User: The target is antibiotic biosynthesis monooxygenase.

Target sequence: MFLLVAHFRDDRPDGAAGTGEPEVPSPAELLAAAPECRWLRYARSTEDVRRRVLVAEFGTAADYRAALSPFHVRESVVPWLSTADVAWTGLSEVLLSADGGSVDRHVPTVDPDGG

Starting antibody Fv, numbered sequentially along each chain: VH: EVQLQQSGPELVQPGASVKISCKTSGYTFTDEYMHWVKQSHGKSLEWIGGINPENGKPSYKQSFKDKATLTVDKSSSTAYMELNSLTSEDSAVYYCATDTGEYWGQGTLVTVSA VL: DILLTQSPAILSVSPGERVSFSCRASQSFLQLIHWFQQRINGSPRLLIEYVDKLASGIPSRFSGSGSGTDFTLTINSVESEDIADYYCQQLGPTQLTFGSGTKLEIK

Predicted complex (target, then binder):
């Protein structure tokens, strides 16, 4: 179970509000439609409306890569993700999940330093 | 079963043009972006450009924008690359490859010699 | 914008040794990295797709790993048929980027 997290800054002073432009970028909608994407949230910070966060879940790291691999998705989503704050953007393995009072603990499967 | 069959070697003079073909079979031609890759003798692989075979729209590396022209013929499932105004620096093996990288042509040797 | 740095340029090992090839990407969030083998006089051959997925028909002694900006191809026990050049590649939106390659020599 893996999460893609990406942080963005909308350079407009008030974000997209009141401009007639969509609040949700079309690349986010394309990624949300990928069959490998279990769920996606694209959110606006309650403290600074210019700050945006994308969170999306995939079953495996391979599922994440498969979601990005179709040409029409890659052409749109990859340039958009490239605008994210690279220091706080990446793929993470889930250690704890909860849904409706059901709590699951997960043993890590990716160990970059393991032998 | 999947094959990318490239046209044969070319020996040409400086200033000439050459058109390399890449005939595909064993998959649906319009399902994958087609790429062209240059490899000079003893050197690394260099991406030239790619083309969407559904709509024929090419994309080029900036350094090849005035050198290469990519086209497709959907009816024959064939991709083409034309190289113009050839110089000795264009002497190389040229490959076609599918977007996934799973299938490559056998390569076409182009030799530019005065 | 996307840069792939491969190191070292040449690896020289004995048969049966474990060898690793390094590839560094300029951006950490895109993990669309492939690895290719090219034997002398041959076309490139896909070994590993998407960081760690073994391509069809590739021996299990090959593996890929990595995260962030650093990616690794590993041959667990080198065989003489593994003499080749090895390239990493990143899939961009409409473009491909290749690393400069690493030559594997076997003593």
């Amino acid at each position: 179970m893996f999460l893609l997290v990406a942080h963005f800054r909308d350079d407009r002073p008030d974000g997209a509000a009141g401009t007639g432009e969509p609040e949700v970028p079309s690349p986010a909608e394309l990624l949300a439609a990928a069959p490998e994407c279990r769920w996606l949230r694209y959110a606006r910070s309650t403290e600074d409306v210019r700050r945006r966060v994308l969170v999306a879940e995939f079953g495996t790291a391979a599922d994440y890569r498969a979601a990005l691999s179709p040409f029409h998705v890659r052409e749109s989503v990859v340039p958009w993700l490239s605008t994210a704050d690279v220091a706080w953007t990446g793929l993470s393995e889930v250690l704890l999940s909860a849904d409706g009072g059901s709590v699951d603990r997960h043993v890590p499967t990716v160990d970059p330093d393991g032998g | 079963e999947v094959q990318l069959q490239q046209s044969g070697p070319e020996l040409v003079q400086p200033g000439a043009s050459v058109k390399i073909s890449c005939k595909t079979s064993g998959y649906t031609f319009t399902d994958e972006y087609m790429h062209w890759v240059k490899q000079s003798h003893g050197k690394s692989l260099e991406w030239i450009g790619g083309i969407n075979p559904e709509n024929g729209k090419p994309s080029y590396k900036q350094s090849f924008k005035d050198k290469a022209t990519l086209t497709v013929d959907k009816s024959s499932s064939t991709a083409y690359m034309e190289l113009n105004s050839l110089t000795s620096e264009d002497s190389a093996v040229y490959y076609c490859a599918t977007d996934t990288g799973e299938y490559w042509g056998q390569g076409t040797l182009v030799t530019v010699s005065a | 914008d996307i840069l792939l740095t491969q190191s070292p340029a040449i690896l020289s090992v004995s048969p049966g040794e474990r060898v690793s090839f390094s590839c560094r990407a300029s951006q950490s969030f895109l993990q669309l990295i492939h690895w290719f083998q090219q034997r002398i006089n041959g076309s490139p051959r896909l070994l590993i797709e998407y960081v760690d997925k073994l391509a069809s028909g590739i021996p299990s002694r090959f593996s890929g790993s990595g995260s962030g900006t650093d990616f690794t191809l590993t041959i667990n026990s080198v065989e003489s048929e593994d003499i080749a050049d090895y390239y990493c590649q990143q899939l961009g939106p409409t473009q491909l980027t290749f690393g400069s390659g690493t030559k594997l020599e076997i003593k």

Advisor: All the structures and binding outcomes discussed here come from computation rather than measurement.

User: The first variant changes VL: Q to M at position 27, Q to E at 31 and Y to L at 50. Q27 grazes target S82, Q31 hydrogen-bonds to target R65, and Y50 rests against target R65 and S69, with a backbone hydrogen bond to R65. What happens?

Advisor: Predicted binding is much stronger, and this becomes the running best. E31 packs against R65 and forms a salt bridge with it, while M27 and L50 keep their predecessors' contacts. Charge pairing or a better fit of the smaller leucine could contribute, but their effects cannot be separated here.

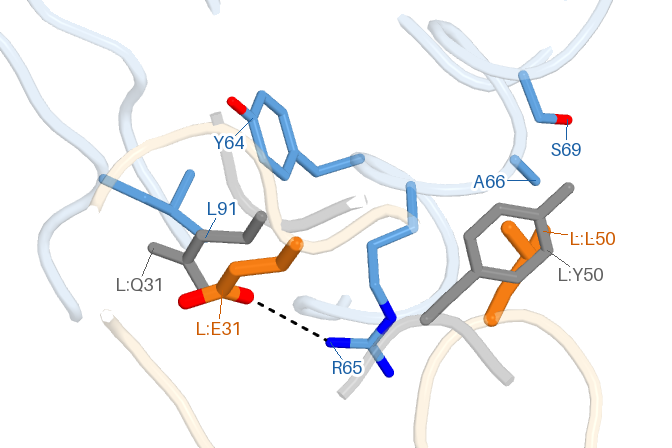
VL Y to L at 50 and Q to E at 31 near target R65 and S69, with old side chains gray, new ones orange and target residues blue. Only one of the repeated predictions is pictured each time, with dashes for its possible hydrogen bonds; some don't hold up in repeat predictions, and the text doesn't count them.

User: Next come Y to W at VH 33, D to N at VH 99 and L to G at VL 91. Y33 and D99 touch target F71, D99 forms a salt bridge with target R74, and VL L91 lies against R74.

Advisor: The combination is predicted to destabilize the complex greatly. No reliable pose emerges, so new contacts are unknown. Losing both charge and packing around R74 is a plausible cause, as is the bulkier tryptophan.

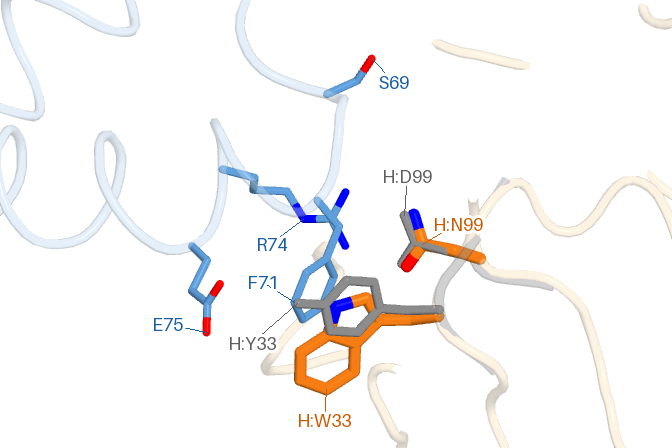
VH D to N at 99 and Y to W at 33, laid onto the earlier pose near target F71 and R74.

User: What about F to Y at VL 29, L to Y at VL 50 and L to Q at VL 96? F29 touches target L81 and S82, and its backbone hydrogen-bonds to target Y64. L50 meets R65 and S69, and L96 brushes R74.

Advisor: Predicted binding is far weaker. The pose shifts: Y29 loses S82, Y50 loses R65, and Q96 has no lasting contact. The backbone hydrogen bond from VL G92 to R74 also disappears. The larger rings may unseat the antibody, though no single substitution can be blamed.

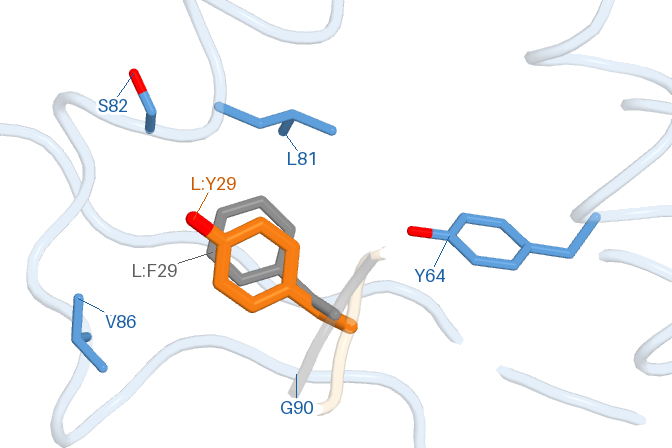
VL F to Y at 29 near target Y64, L81 and S82.

User: And Y to V at VH 33 alone, where the tyrosine leans on target F71?

Advisor: That is computed to be favorable, and V33 is carried forward. Valine still packs against F71, so the contacts do not explain the gain. A compact hydrophobic side chain may simply fit better beside that ring.

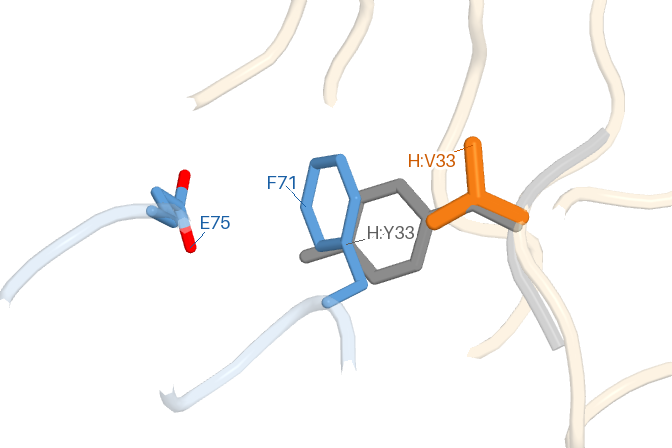
VH Y to V at 33 near target F71 and E75.

User: VL G92 hydrogen-bonds to target R74 through its backbone. What does G to N at position 92 do?

Advisor: Predicted binding is weaker. N92 loses that bond and makes no steady contact in its place. In this loop, glycine probably helps the backbone turn toward R74.

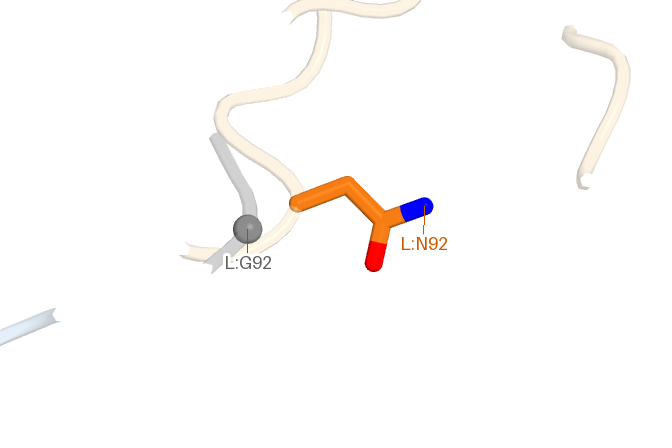
VL G to N at 92, with no target residue near enough to show.

User: Now VL takes F to L at position 29, L to E at 50 and G to D at 92. The old residues meet target Y64, L81 and S82 at 29, R65 and S69 at 50, and R74 at 92.

Advisor: This is computed to be highly unfavorable, and the pose is too uncertain to read. Acids near arginines might seem attractive, but these replace residues that bond through their backbones, and the ring at 29 goes too. Any of these could matter.

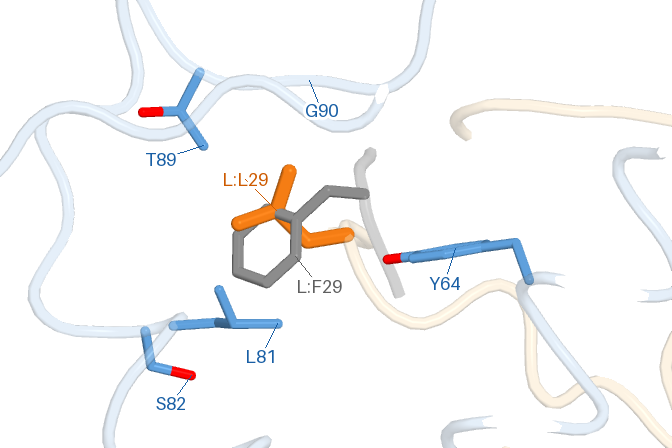
VL F to L at 29 near target Y64, L81 and T89.

User: How about L to S at VL 30, E to V at VL 31 and P to Y at VL 93? L30 touches target V78, E31 pairs with R65, and P93 sits against target E75, V78 and P79.

Advisor: Together they are predicted to destabilize the complex substantially. S30 hydrogen-bonds to Y64 and Y93 packs against R74, V78 and P79, but V31 leaves R65 and VL F29 loses its bond to Y64. The new contacts apparently cannot repay the lost ones.

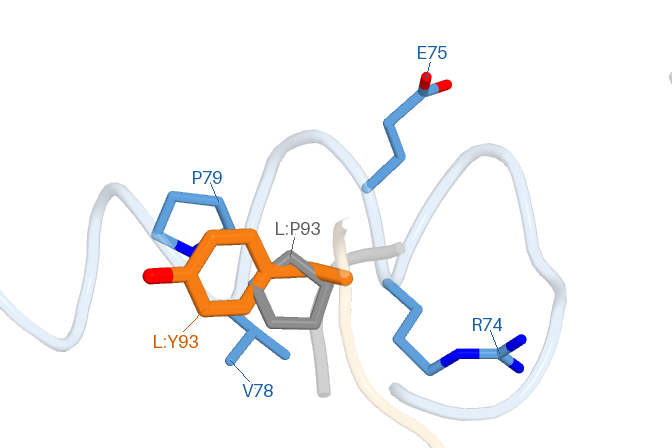
VL P to Y at 93 near target R74, E75, V78 and P79.

User: Suppose the only substitution is L to I at VL 30, beside target V78.

Advisor: Predicted binding is essentially unchanged, so the running best stays. I30 reaches L81 as well as V78, and VL F29 picks up target T89 and G90. Either branched hydrophobic residue seems to suit this nonpolar patch.

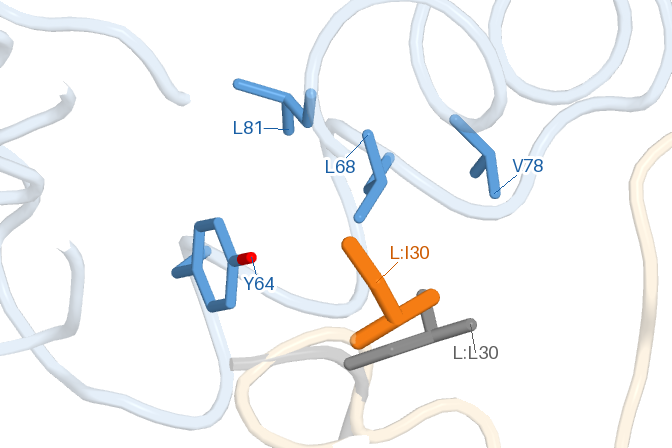
VL L to I at 30 near target V78 and L81.

User: Another variant restores starting residues: V to Y at VH 33, E to Q at VL 31 and L to Y at VL 50. V33 touches F71, E31 pairs with R65, and L50 meets R65 and S69.

Advisor: Predicted binding is much weaker. Y33 still touches F71 and Y50 adds a hydrogen bond to S69, but Q31 only skims R65. Elsewhere, VH D99 and VL T94 lose F71, and VL L32 loses R74. Bulky tyrosines may disturb the surrounding fit, with the lost charge possibly adding to the cost.

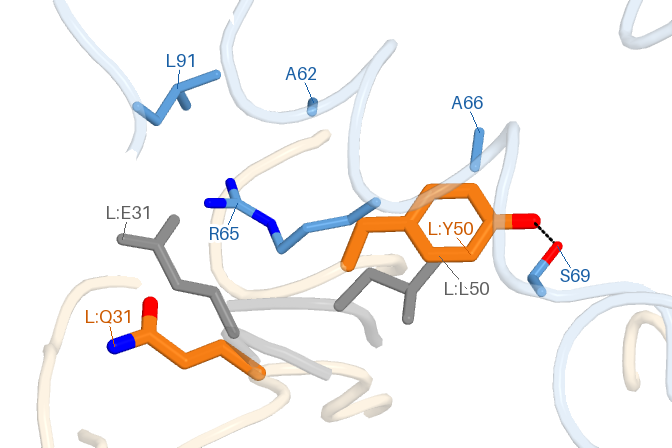
VL L to Y at 50 and E to Q at 31 near target R65 and S69.

User: Next are T to S at VH 100, L to I at VL 30 and P to G at VL 93. T100 has no steady target contact, L30 touches V78, and P93 lies against E75, V78 and P79.

Advisor: This variant is predicted to stabilize the complex and becomes the running best. S100 stays clear of the target, I30 adds L81, and G93 only brushes the surface. VL M27 settles against S82, and VL F29 gains T89 and G90. Since I30 alone is neutral, a more flexible loop at 93 is a reasonable but unproven explanation.

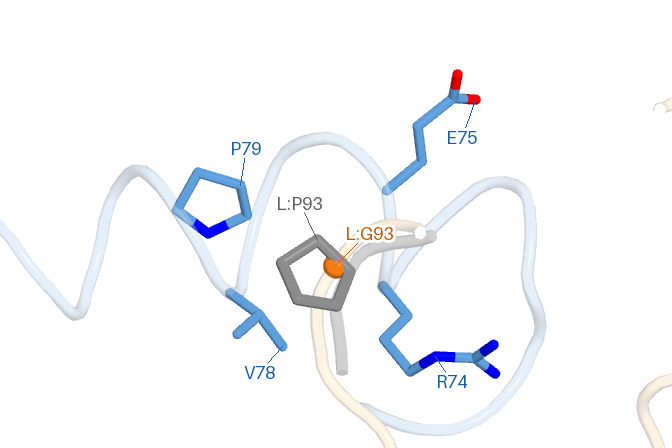
VL P to G at 93 near target R74, E75, V78 and P79.

User: What of D to K at VH 31, S to N at VH 100 and I to L at VL 30? Only I30 has steady contacts, with V78 and L81.

Advisor: The computed effect is neutral, and none is kept. L30 holds V78 but lets go of L81. K31 and N100 stay off the target, which may be why even a charge reversal is tolerated.

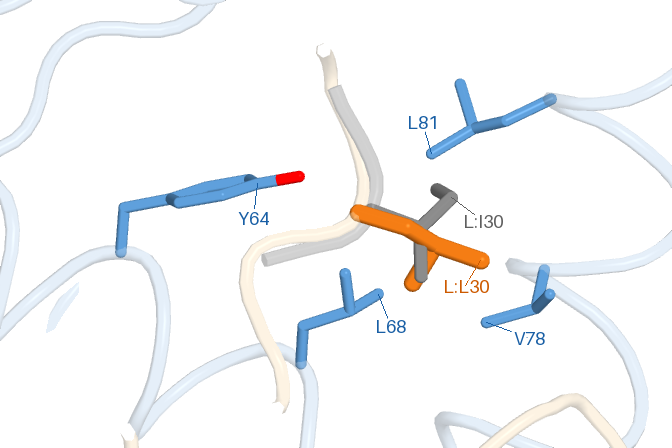
VL I to L at 30 near target V78 and L81.

User: And G to M at VL 92, whose backbone bonds to target R74?

Advisor: Predicted binding holds about level, and G92 stays. M92 packs against V78, while the backbone of VL G93 takes over the bond to R74. That handover may explain the contrast with asparagine, which had proline as its neighbor.

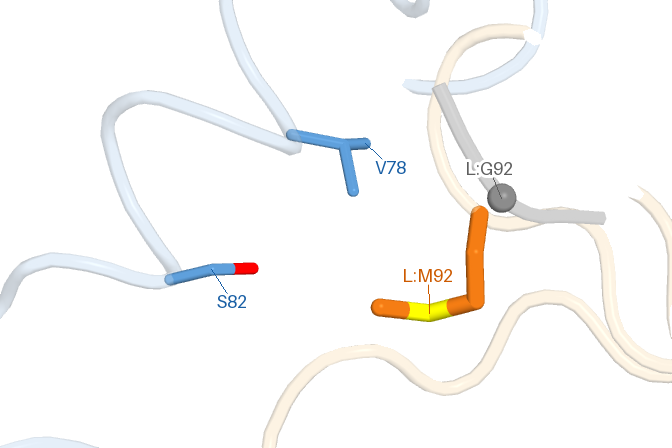
VL G to M at 92 near target V78 and S82.

User: Now G to M at VL 92 comes with D to N at VH 99 and F to W at VL 29. G92 bonds to R74, D99 forms a salt bridge with it, and F29 meets Y64, L81, T89 and G90.

Advisor: That set is computed to be strongly unfavorable. M92 and G93 behave as before, but N99 offers R74 only a hydrogen bond, and W29 trades L81 for target V86. As M92 alone is neutral, the lost charge, the larger ring or both are probably responsible.

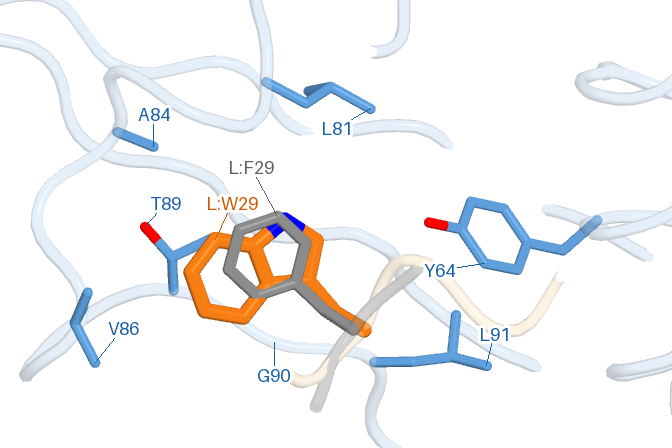
VL F to W at 29 near target Y64, L81, V86 and T89.

User: What about N to D at VH 52, which has no lasting target contact?

Advisor: Predicted binding hardly changes, and the running best stands. The aspartate also stays away from the target, so its charge presumably finds no partner.

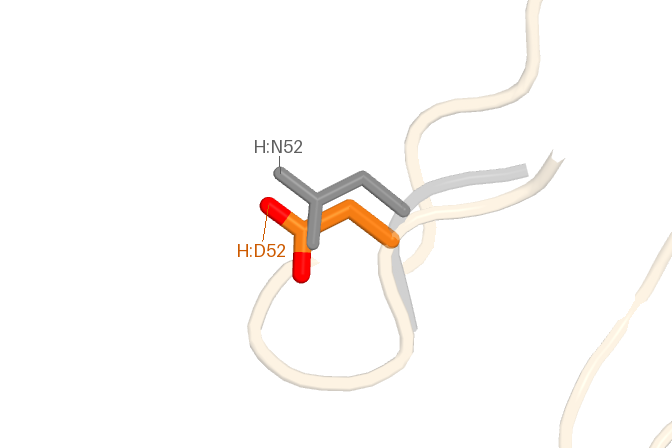
VH N to D at 52, with no target residue in range.

User: Consider L to S at VL 50, with G to Y at both VL 92 and 93. L50 packs against R65 and S69, G92 bonds to R74, and G93 grazes the target helix around E75.

Advisor: The prediction is for far weaker binding. S50 hydrogen-bonds to R65 but loses leucine's packing. Y92 touches V78 and hydrogen-bonds to S82, while Y93 touches E75 and P79 and bonds to R74 through its backbone. These additions may be outweighed by the lost packing or a crowded loop.

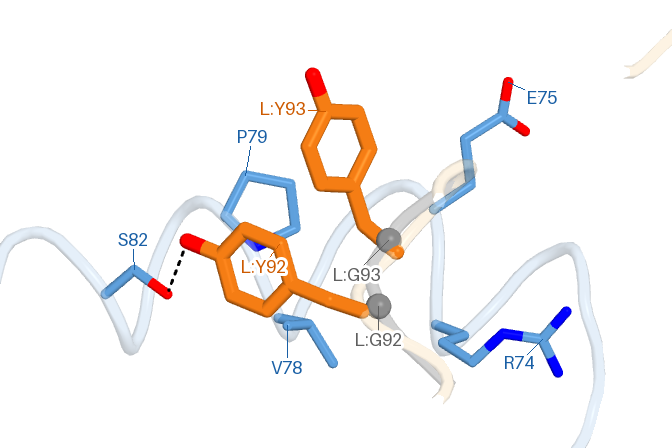
VL G to Y at 92 and 93 near target R74, V78, P79 and S82.

User: VL D52 forms a salt bridge with target R65. What follows from D to H at position 52?

Advisor: It is computed to be roughly neutral and is not kept. H52 rests against target D113, and both the salt bridge and the VL L50 backbone bond to R65 vanish. The new contact may compensate, or VL E31 may be partner enough for R65.

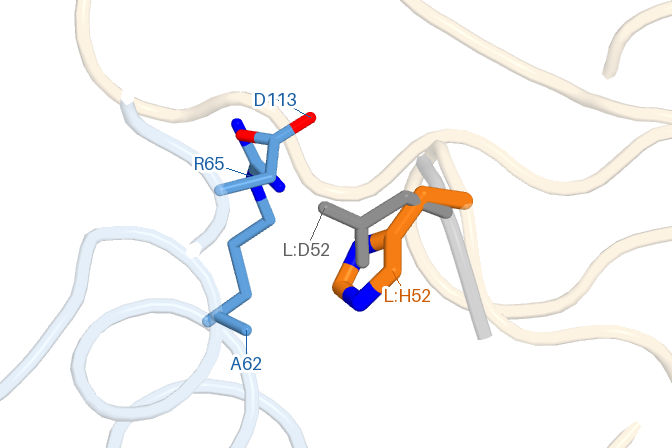
VL D to H at 52 near target R65 and D113.

User: Then VL has M to Q at position 27, I to L at 30 and E to Q at 31. M27 touches S82, I30 touches V78 and L81, and E31 pairs with R65.

Advisor: Predicted binding is about the same, leaving the running best in place. Q27 grazes S82, L30 keeps V78, and Q31 packs against R65 without a salt bridge. The charge at 31 thus looks dispensable here, which points indirectly to VL L50 as the main source of the first variant's gain.

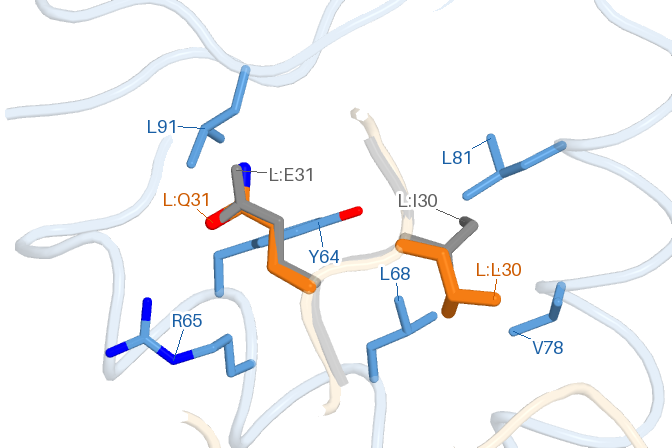
VL I to L at 30 and E to Q at 31 near target R65, V78 and L81.

User: And V to I at VH 33, next to target F71?

Advisor: No real change in binding is predicted, so V33 stays. I33 also packs against F71, suggesting room for a slightly longer aliphatic side chain.

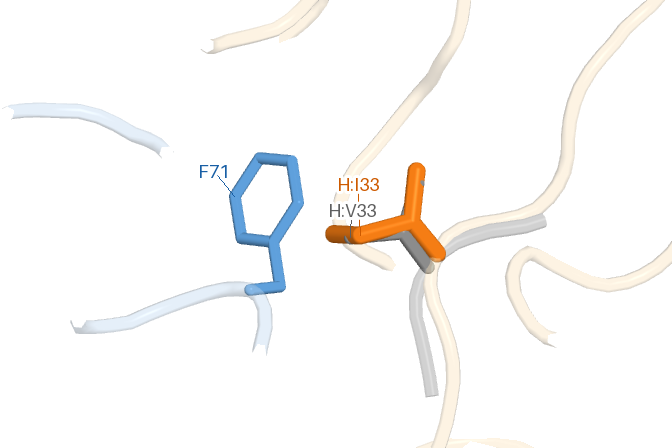
VH V to I at 33 beside target F71.

User: Which design is best overall, and what does this target want?

Advisor: The best carries VH V33 and S100 with VL M27, I30, E31, L50 and G93. Its modelled interface is confident, and its predicted binding is much stronger than the starting design's.

Final sequence: VH: EVQLQQSGPELVQPGASVKISCKTSGYTFTDEVMHWVKQSHGKSLEWIGGINPENGKPSYKQSFKDKATLTVDKSSSTAYMELNSLTSEDSAVYYCATDSGEYWGQGTLVTVSA VL: DILLTQSPAILSVSPGERVSFSCRASMSFIELIHWFQQRINGSPRLLIELVDKLASGIPSRFSGSGSGTDFTLTINSVESEDIADYYCQQLGGTQLTFGSGTKLEIK

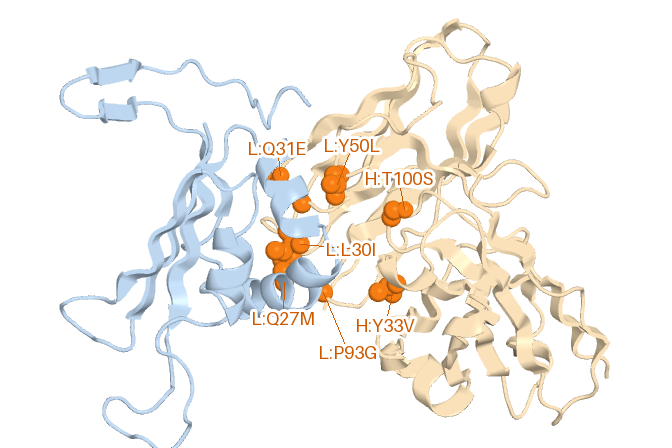
The final complex, with the target pale blue, the binder pale orange and side chains that differ from the start as orange spheres.

The predictions favor an interface carried mostly by VL, around target R65, R74 and nearby hydrophobic patches. R65 is met by leucine at VL 50 and acids at VL 31 and 52, though either acid seems replaceable while the other remains. R74 is met by aspartate at VH 99, packing from VL L32 and L91, and a backbone hydrogen bond from VL 92 or 93.

The hydrophobic patches favor valine or isoleucine at VH 33 against target F71, leucine or isoleucine at VL 30 against target V78, and phenylalanine at VL 29 against target L81. Glycine suits VL 93.

The predictions disfavor tyrosine at VH 33 and, at least beside proline, asparagine at VL 92. Replacing VL F29, VL L50 or VH D99, or putting tyrosine at VL 93, also looks risky, although that evidence comes only from combined substitutions.